# Nanobody substitutions against a NusG-like domain protein

The target was a NusG-like N-terminal domain-containing protein from unclassified Euryarchaeota.

Target sequence: MDDRNLWILSYDVDGRDRSTASRVCHLIFGRKNTTTEAGITKPYEQAGFIHRPGVVWVGQSVLILPRGDAMELRRRLEGMGVSVGLGRLTIGDPDLTVFRRRRRRGTSS

Starting nanobody (VHH), numbered sequentially like the target: QLQLVESGGGLVQAGGSMRLSCAASRNIRKDMVGWHRQAPGKQRELVAKIYRGVTLLADSVKGRFTISRDNTKNTVYLQMNSLKVEDTAVYYCAAEDLWRGLTYWGQGTQVTVSS

Co-folded model of the target and the binder:
């Protein structure tokens, strides 16, 4: 898909603030959780930003993602007190296939 | 304020190699730094970017160009190998402060690839 309105987002979380770091990790990468309804515990997954179309985690604390998602993620991170850097990725044809849009199973390309 | 000075351009034979340097007037460890080029009569295009160990290369230069950074010298390099006549352009360095939303450009260095 040709994603011409892509942005790069960088964030800084103090690793010593484990509560904030955990919440950020869940926001971006998602988590598995459970809910209880009428006495029955059921699993559910909370999706993270990386599960959205066009969102790519490129390592460290850096994502490439569509503008709308970038603005939402910035707002939510800033609401947690997390410093965010944001920039527009120049329109072109960057090869994002080498980045891990999806997790790989032991093969690099 | 940030000043960027490109160097290393010049005339090179097709198939040859050249390394461009972008020297910054301050530490650029936290900046996204990229190389762009503009051939006569064409729009400026992104060639490569580097940010916190993440690198991006345009398809037209993959396998031939490499971008790297030496933070102790506040310098970003573009190593260009297997040069083609089509690589002829003015090459510009750009540094982007993602936290402040500011972008700084160098003045450019000419690269001419002769056949």
């Amino acid at each position: 898909m040709d994603d011409r309105n892509l942005w790069i987002l960088s964030y800084d979380v103090d690793g010593r603030d484990r509560s904030t770091a955990s919440r950020v990790c869940h926001l971006i990468f998602g988590r598995k959780n459970t809910t209880t309804e009428a006495g029955i515990t059921k699993p559910y997954e909370q999706a993270g930003f990386i599960h959205r179309p066009g969102v790519v985690w490129v390592g460290q604390s850096v994502l490439i993602l569509p503008r709308g998602d970038a603005m939402e993620l910035r707002r939510r991170l800033e609401g947690m007190g997390v410093s965010v850097g944001l920039g527009r990725l120049t329109i072109g044809d960057p090869d994002l296939t080498v980045f891990r849009r999806r997790r790989r199973r032991g093969t690099s390309s | 304020q940030l000043q960027l000075v490109e160097s290393g351009g010049g005339l090179v034979q097709a198939g040859g190699s050249m390394r461009l340097s972008c020297a910054a007037s301050r530490n650029i460890r936290k900046d996204m730094v990229g190389w762009h080029r503009q051939a006569p009569g064409k729009q400026r295009e992104l060639v490569a970017k580097i940010y916190r160990g993440v690198t991006l290369l345009a398809d037209s230069v993959k396998g031939r160009f490499t971008i790297s950074r030496d933070n102790t010298k506040n310098t970003v390099y573009l190593q260009m190998n297997s040069l083609k006549v089509e690589d002829t352009a003015v090459y510009y360095c750009a540094a982007e402060d993602l936290w402040r939303g500011l972008t700084y450009w160098g003045q450019g260095t000419q690269v001419t690839v002769s056949s």

All structures and effects on binding described here were computed, not measured.

## The CDR2 face and neighbouring loops

Step 1 introduced G53->S in the binder's CDR2, where glycine had no consistent contact with the target. Predicted affinity increased, and the variant became the current lead. S53 only grazed target V58 and Q60, while binder K49 gained a hydrogen bond to the backbone of target R88. Serine is less flexible than glycine and may have steadied the loop.

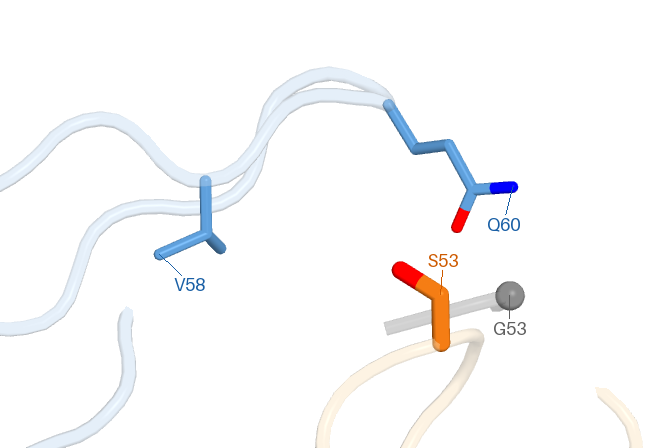
G53->S beside target V58 and Q60, with the old residue in gray, the new one in orange and target residues in blue. In every panel, a dashed line is a polar contact in that particular model; the discussion ignores those that don't recur across predictions.

Step 2 tested Y51->M + L56->M, both in CDR2. Y51 had rested against target I8, S10 and V62 and hydrogen-bonded to S10, while L56 had touched target L89. Predicted binding was far weaker. M51 met target I8, S10 and L86 without that hydrogen bond, and M56 reached target L89, I91 and P94. The binder shifted, gaining CDR1 contacts but losing the backbone bond between its L98 and target L86. Loss of the tyrosine was a plausible cause, although the pair did not isolate it.

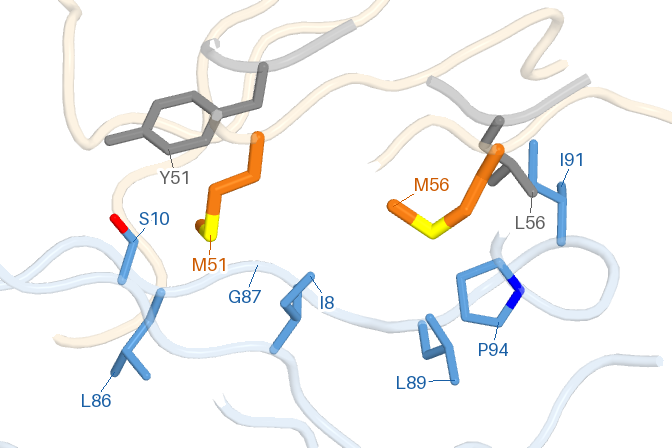
Y51->M + L56->M with target I8, S10, L86, L89, I91 and P94.

In step 3, L56->S + L98->N replaced two leucines. L56 had contacted target L89, and L98 in CDR3 had lain along target G85 and L86, bonding backbone to backbone with L86. The pair was predicted to be very harmful, and the complex could not be modelled reliably. Smaller polar side chains probably removed useful hydrophobic surface at one or both sites.

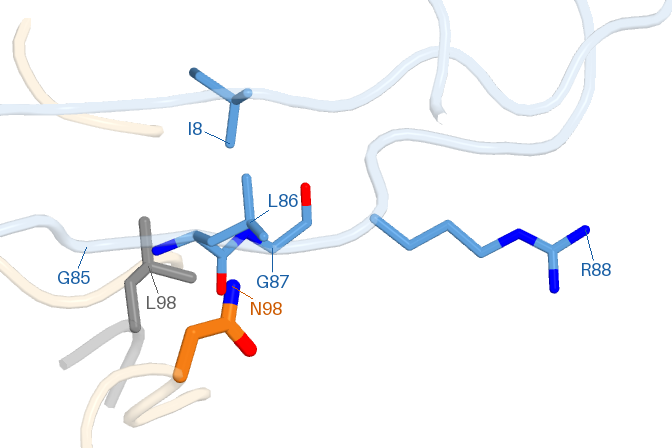
L98->N, overlaid on the earlier pose, near target I8, G85 and L86.

Step 4 combined M32->G + S53->P. M32 in CDR1 had covered target I8 and G87, and S53 had brushed target V58 and Q60. The variant was far inferior by the score, with no dependable binding orientation. Glycine may have left target I8 exposed, or proline may have distorted CDR2.

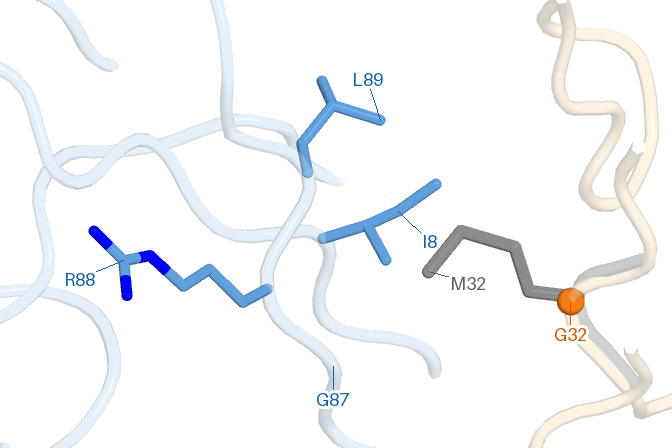
M32->G, overlaid on the earlier pose, near target I8 and G87.

Step 5 made S53->L + L56->I, changing the serine near target V58 and Q60 and the leucine against target L89. The pair was predicted to be harmless but offered no gain, so it was not kept. L53 lightly touched the target's F99, and I56 lay against target L89, T90 and P94. Isoleucine presumably preserved the aliphatic contact that leucine had supplied.

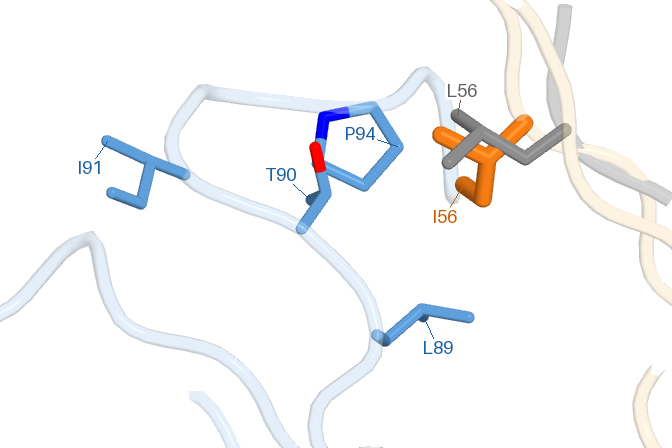
L56->I beside target L89, T90, I91 and P94.

## Loop contacts across the target's strands

Step 6 introduced R52->K + W99->F. R52 in CDR2 had only skimmed target S10, Q60 and V62, and W99 in CDR3 had covered target S10, S83, V84 and G85. Predicted binding was stronger, and both substitutions entered the current lead. K52 lay against target Q60 and V62 and hydrogen-bonded to the Q60 backbone. Binder F99 kept the tryptophan's partners and added target Y11. The benefit may have come from the new bond, a better-fitting ring or both.

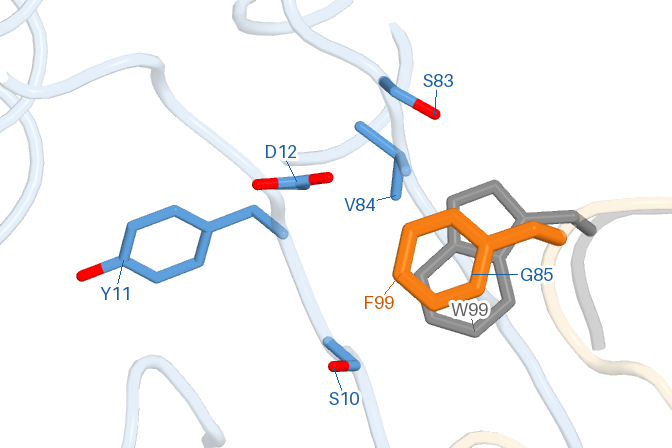
W99->F against target S10, Y11, D12, S83, V84 and G85.

Step 7, F99->S, removed the binder ring that lay on target S10, Y11, S83, V84 and G85. Predicted affinity decreased sharply. No trustworthy complex emerged, probably because serine was too small and polar to cover these strands.

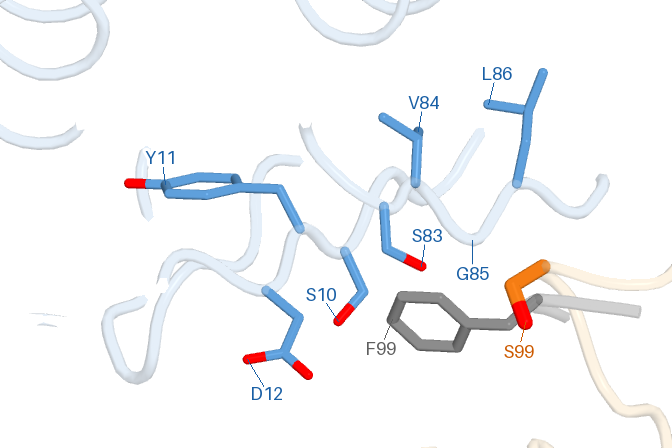
Binder F99->S, overlaid on the earlier pose, near target S10, Y11 and S83 to G85.

Step 8 paired M32->F + K52->E. M32 had touched target I8 and G87, while K52 had contacted target V62 and bonded to the Q60 backbone. The combination was expected to hurt greatly. F32 met target I8 and L89, and binder L56 gained target I91, but E52 retained only a faint contact with target V62. Glutamate cannot replace lysine as a hydrogen-bond donor, which may have contributed alongside the rigid ring at position 32.

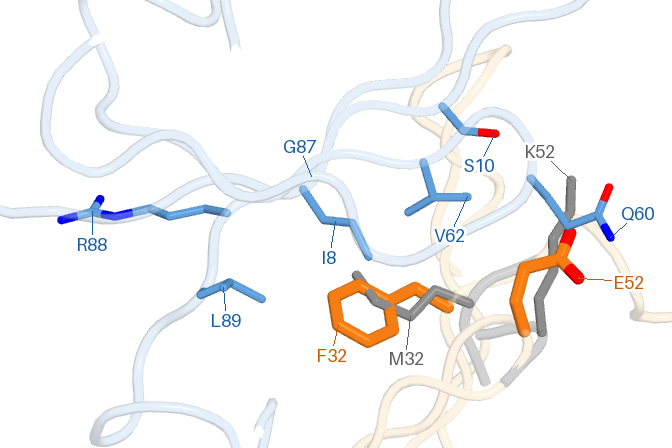
M32->F + K52->E with target I8, Q60, V62, G87 and L89.

In step 9, F99->P replaced the binder phenylalanine over target S10, Y11 and S83 to G85. By the score, the variant was far inferior to the current lead. Its placement on the target was uncertain. Proline lacks a flat aromatic face and may also have bent CDR3.

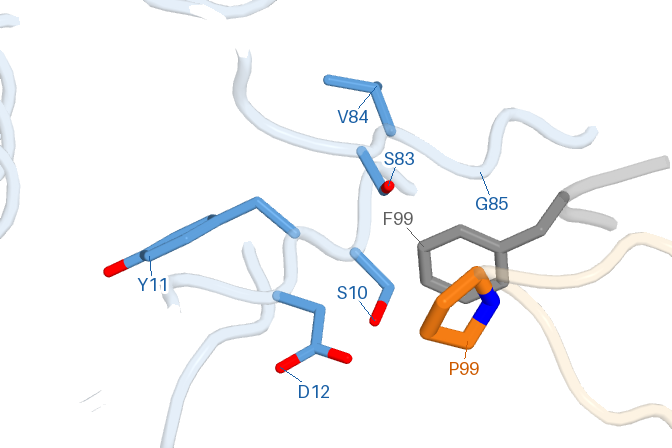
Binder F99->P near target S10, Y11, D12 and S83 to G85.

Step 10 tested V54->W in CDR2, where valine had sat against target I8, V58, I64, L89 and F99. Predicted affinity was essentially unchanged, and valine was retained. W54 touched the same residues from a shifted pose, in which binder S53 gained hydrogen bonds to target Q60 and binder K49 lost its bond to target R88. This hydrophobic patch apparently tolerated extra bulk without rewarding it.

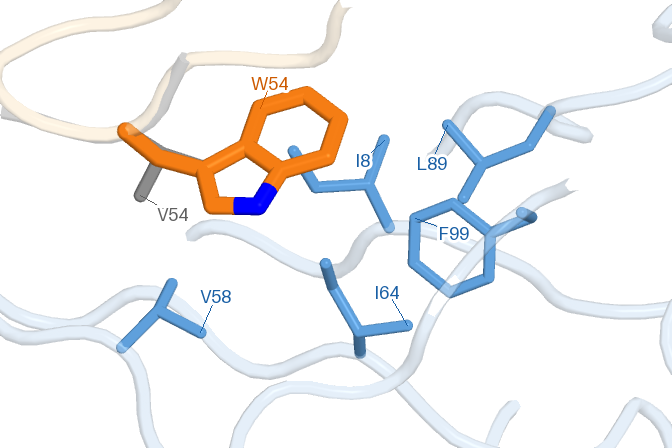
V54->W among target I8, V58, I64, L89 and F99, with the old binder overlaid on the new pose.

Step 11, F99->H, changed the binder ring facing target S10, Y11 and S83 to G85. Predicted binding was much weaker. H99 hydrogen-bonded to target D12 and S83 and stayed on S83 to G85, but left S10 and Y11. The binder moved, and its K52 lost both the bond to target Q60 and the contact with V62. The new polar bonds seemingly could not make up for a nonpolar ring spanning both strands.

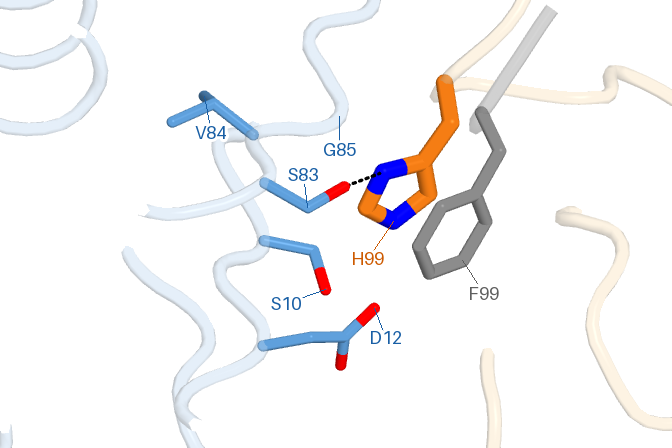
Binder F99->H near target S10, D12 and S83 to G85, with the old binder overlaid on the new pose.

Step 12 applied Y51->W to the tyrosine that touched target I8 and V62 and hydrogen-bonded to S10. The substitution was predicted to be severely harmful, and no reliable arrangement of the chains was found. As with methionine here, the likely problem was loss of a ring and hydroxyl shaped to fit around target S10.

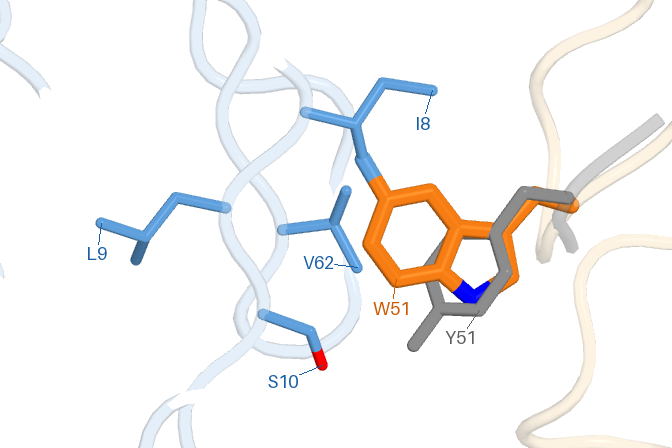
Y51->W near target I8, L9, S10 and V62.

## CDR1 contacts

Step 13 made M32->W at the contact with target I8 and G87. A large decrease in predicted affinity followed. Like phenylalanine before it, W32 touched target I8 and L89 but not G87. Binder K49 also lost its bond to target R88. The site may have suited a slender, flexible side chain better than a ring.

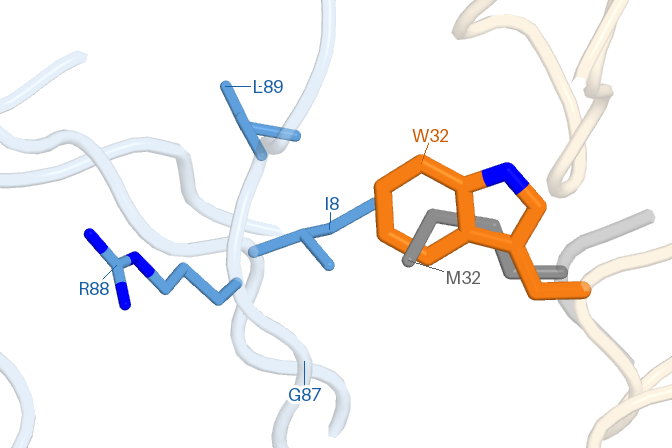
M32->W beside target I8, G87, R88 and L89.

Step 14, K30->R, replaced a lysine that formed a salt bridge with target D12. The variant was superior by the score and became the current lead. R30 formed the same bridge, so the contacts did not explain the gain. Arginine's broad guanidinium group may have paired with the carboxylate more favorably.

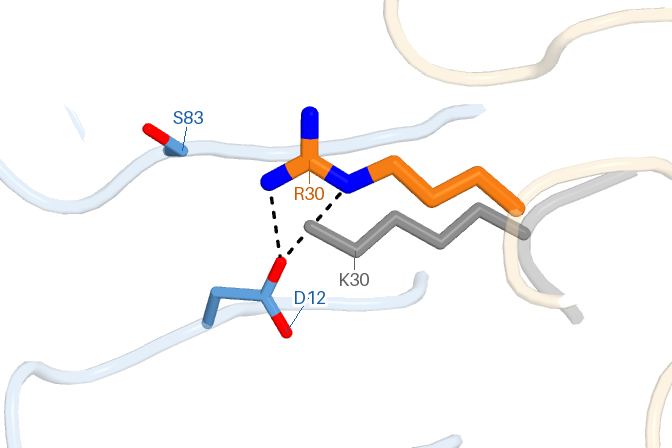
K30->R near target D12 and S83, with the old binder overlaid on the new pose.

## Contacts along target S83 to T90

Step 15 tested F99->L, with the binder ring now resting on target S10, D12 and S83 to G85. Predicted binding was far weaker, and the model gave no credible complex. Together with the other replacements here, this suggested that hydrophobicity was insufficient without a broad aromatic face.

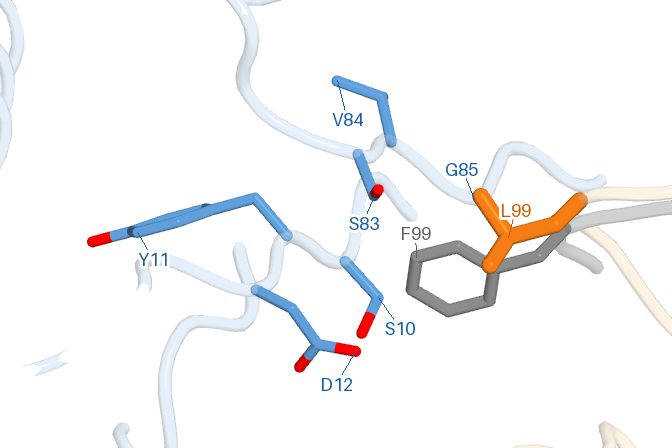
Binder F99->L, overlaid on the earlier pose, near target S10, D12 and S83 to G85.

Step 16 combined L56->W + L98->M. L56 had touched target L89 and T90, and L98 had lain on target G85 and L86. The pair was expected to hurt. In a shifted pose, M98 kept leucine's contacts and backbone bond and added target I8, whereas W56 retained only target T90. Losing the contact with target L89 was a possible cause, though the two effects were not separated.

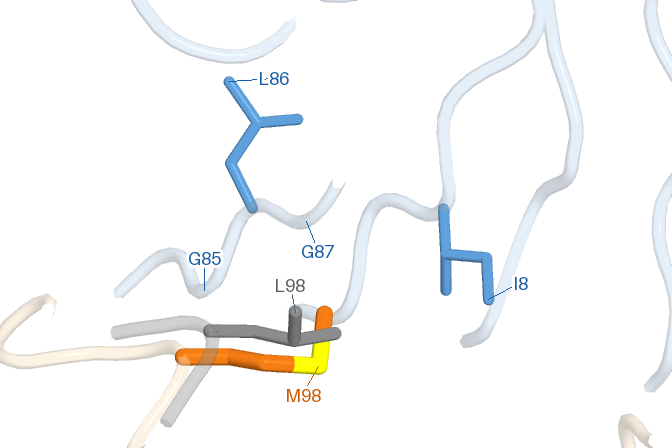
L98->M beside target I8, G85, L86 and G87.

Step 17 introduced L56->Y at the contact with target L89 and T90. Predicted affinity decreased greatly, and the binder could not be placed with any certainty. With the isoleucine and tryptophan variants, this suggested that the target loop favored a compact aliphatic partner.

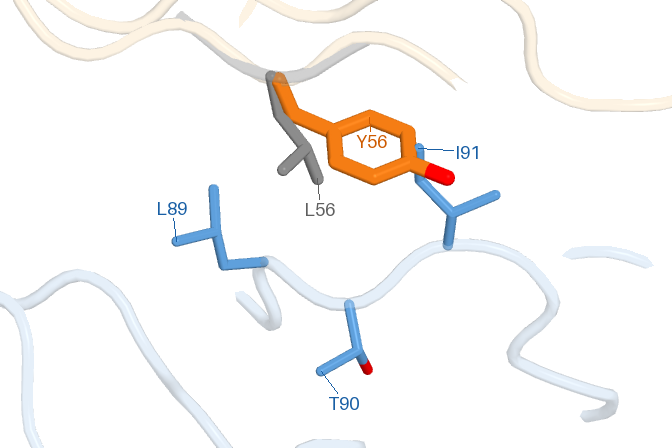
L56->Y, overlaid on the earlier pose, near target L89, T90 and I91.

## The whole interface

The best design carried K30->R + R52->K + G53->S + W99->F. It was far superior to the start by the score, and its interface was modelled with confidence.

Final sequence: QLQLVESGGGLVQAGGSMRLSCAASRNIRRDMVGWHRQAPGKQRELVAKIYKSVTLLADSVKGRFTISRDNTKNTVYLQMNSLKVEDTAVYYCAAEDLFRGLTYWGQGTQVTVSS

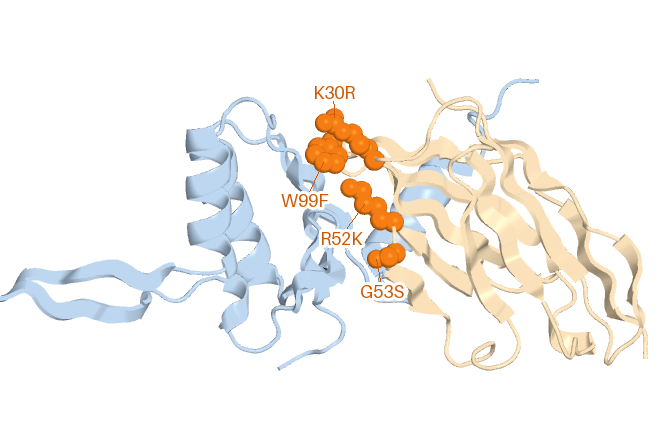
The final complex, with the target in pale blue, the binder in pale orange and side chains that differ from the start as orange spheres.

The predictions favored a binder that covered the target's strands with well-fitted nonpolar surface. This meant phenylalanine at binder position 99 over target S10, D12 and S83 to G85, tyrosine at 51 bonding to target S10, and methionine at 32 against target I8 and G87. Aliphatic residues completed the patch: L98 paired with the backbone of target L86, V54 met target I8, V58 and I64, and leucine or isoleucine at 56 suited target L89 and T90.

Around this patch, the favored design used basic side chains. Binder R29 and R30 formed salt bridges with target D12, while K49 and K52 bonded to the backbones of target R88 and Q60, respectively. Serine was preferred to glycine at 53.

The predictions argued against small, polar or non-aromatic residues at binder position 99, tryptophan at 32 or 51, and tyrosine at 56. Glutamate at 52, glycine or phenylalanine at 32, and small polar residues at 56 and 98 were also disfavored, although that evidence came only from paired substitutions.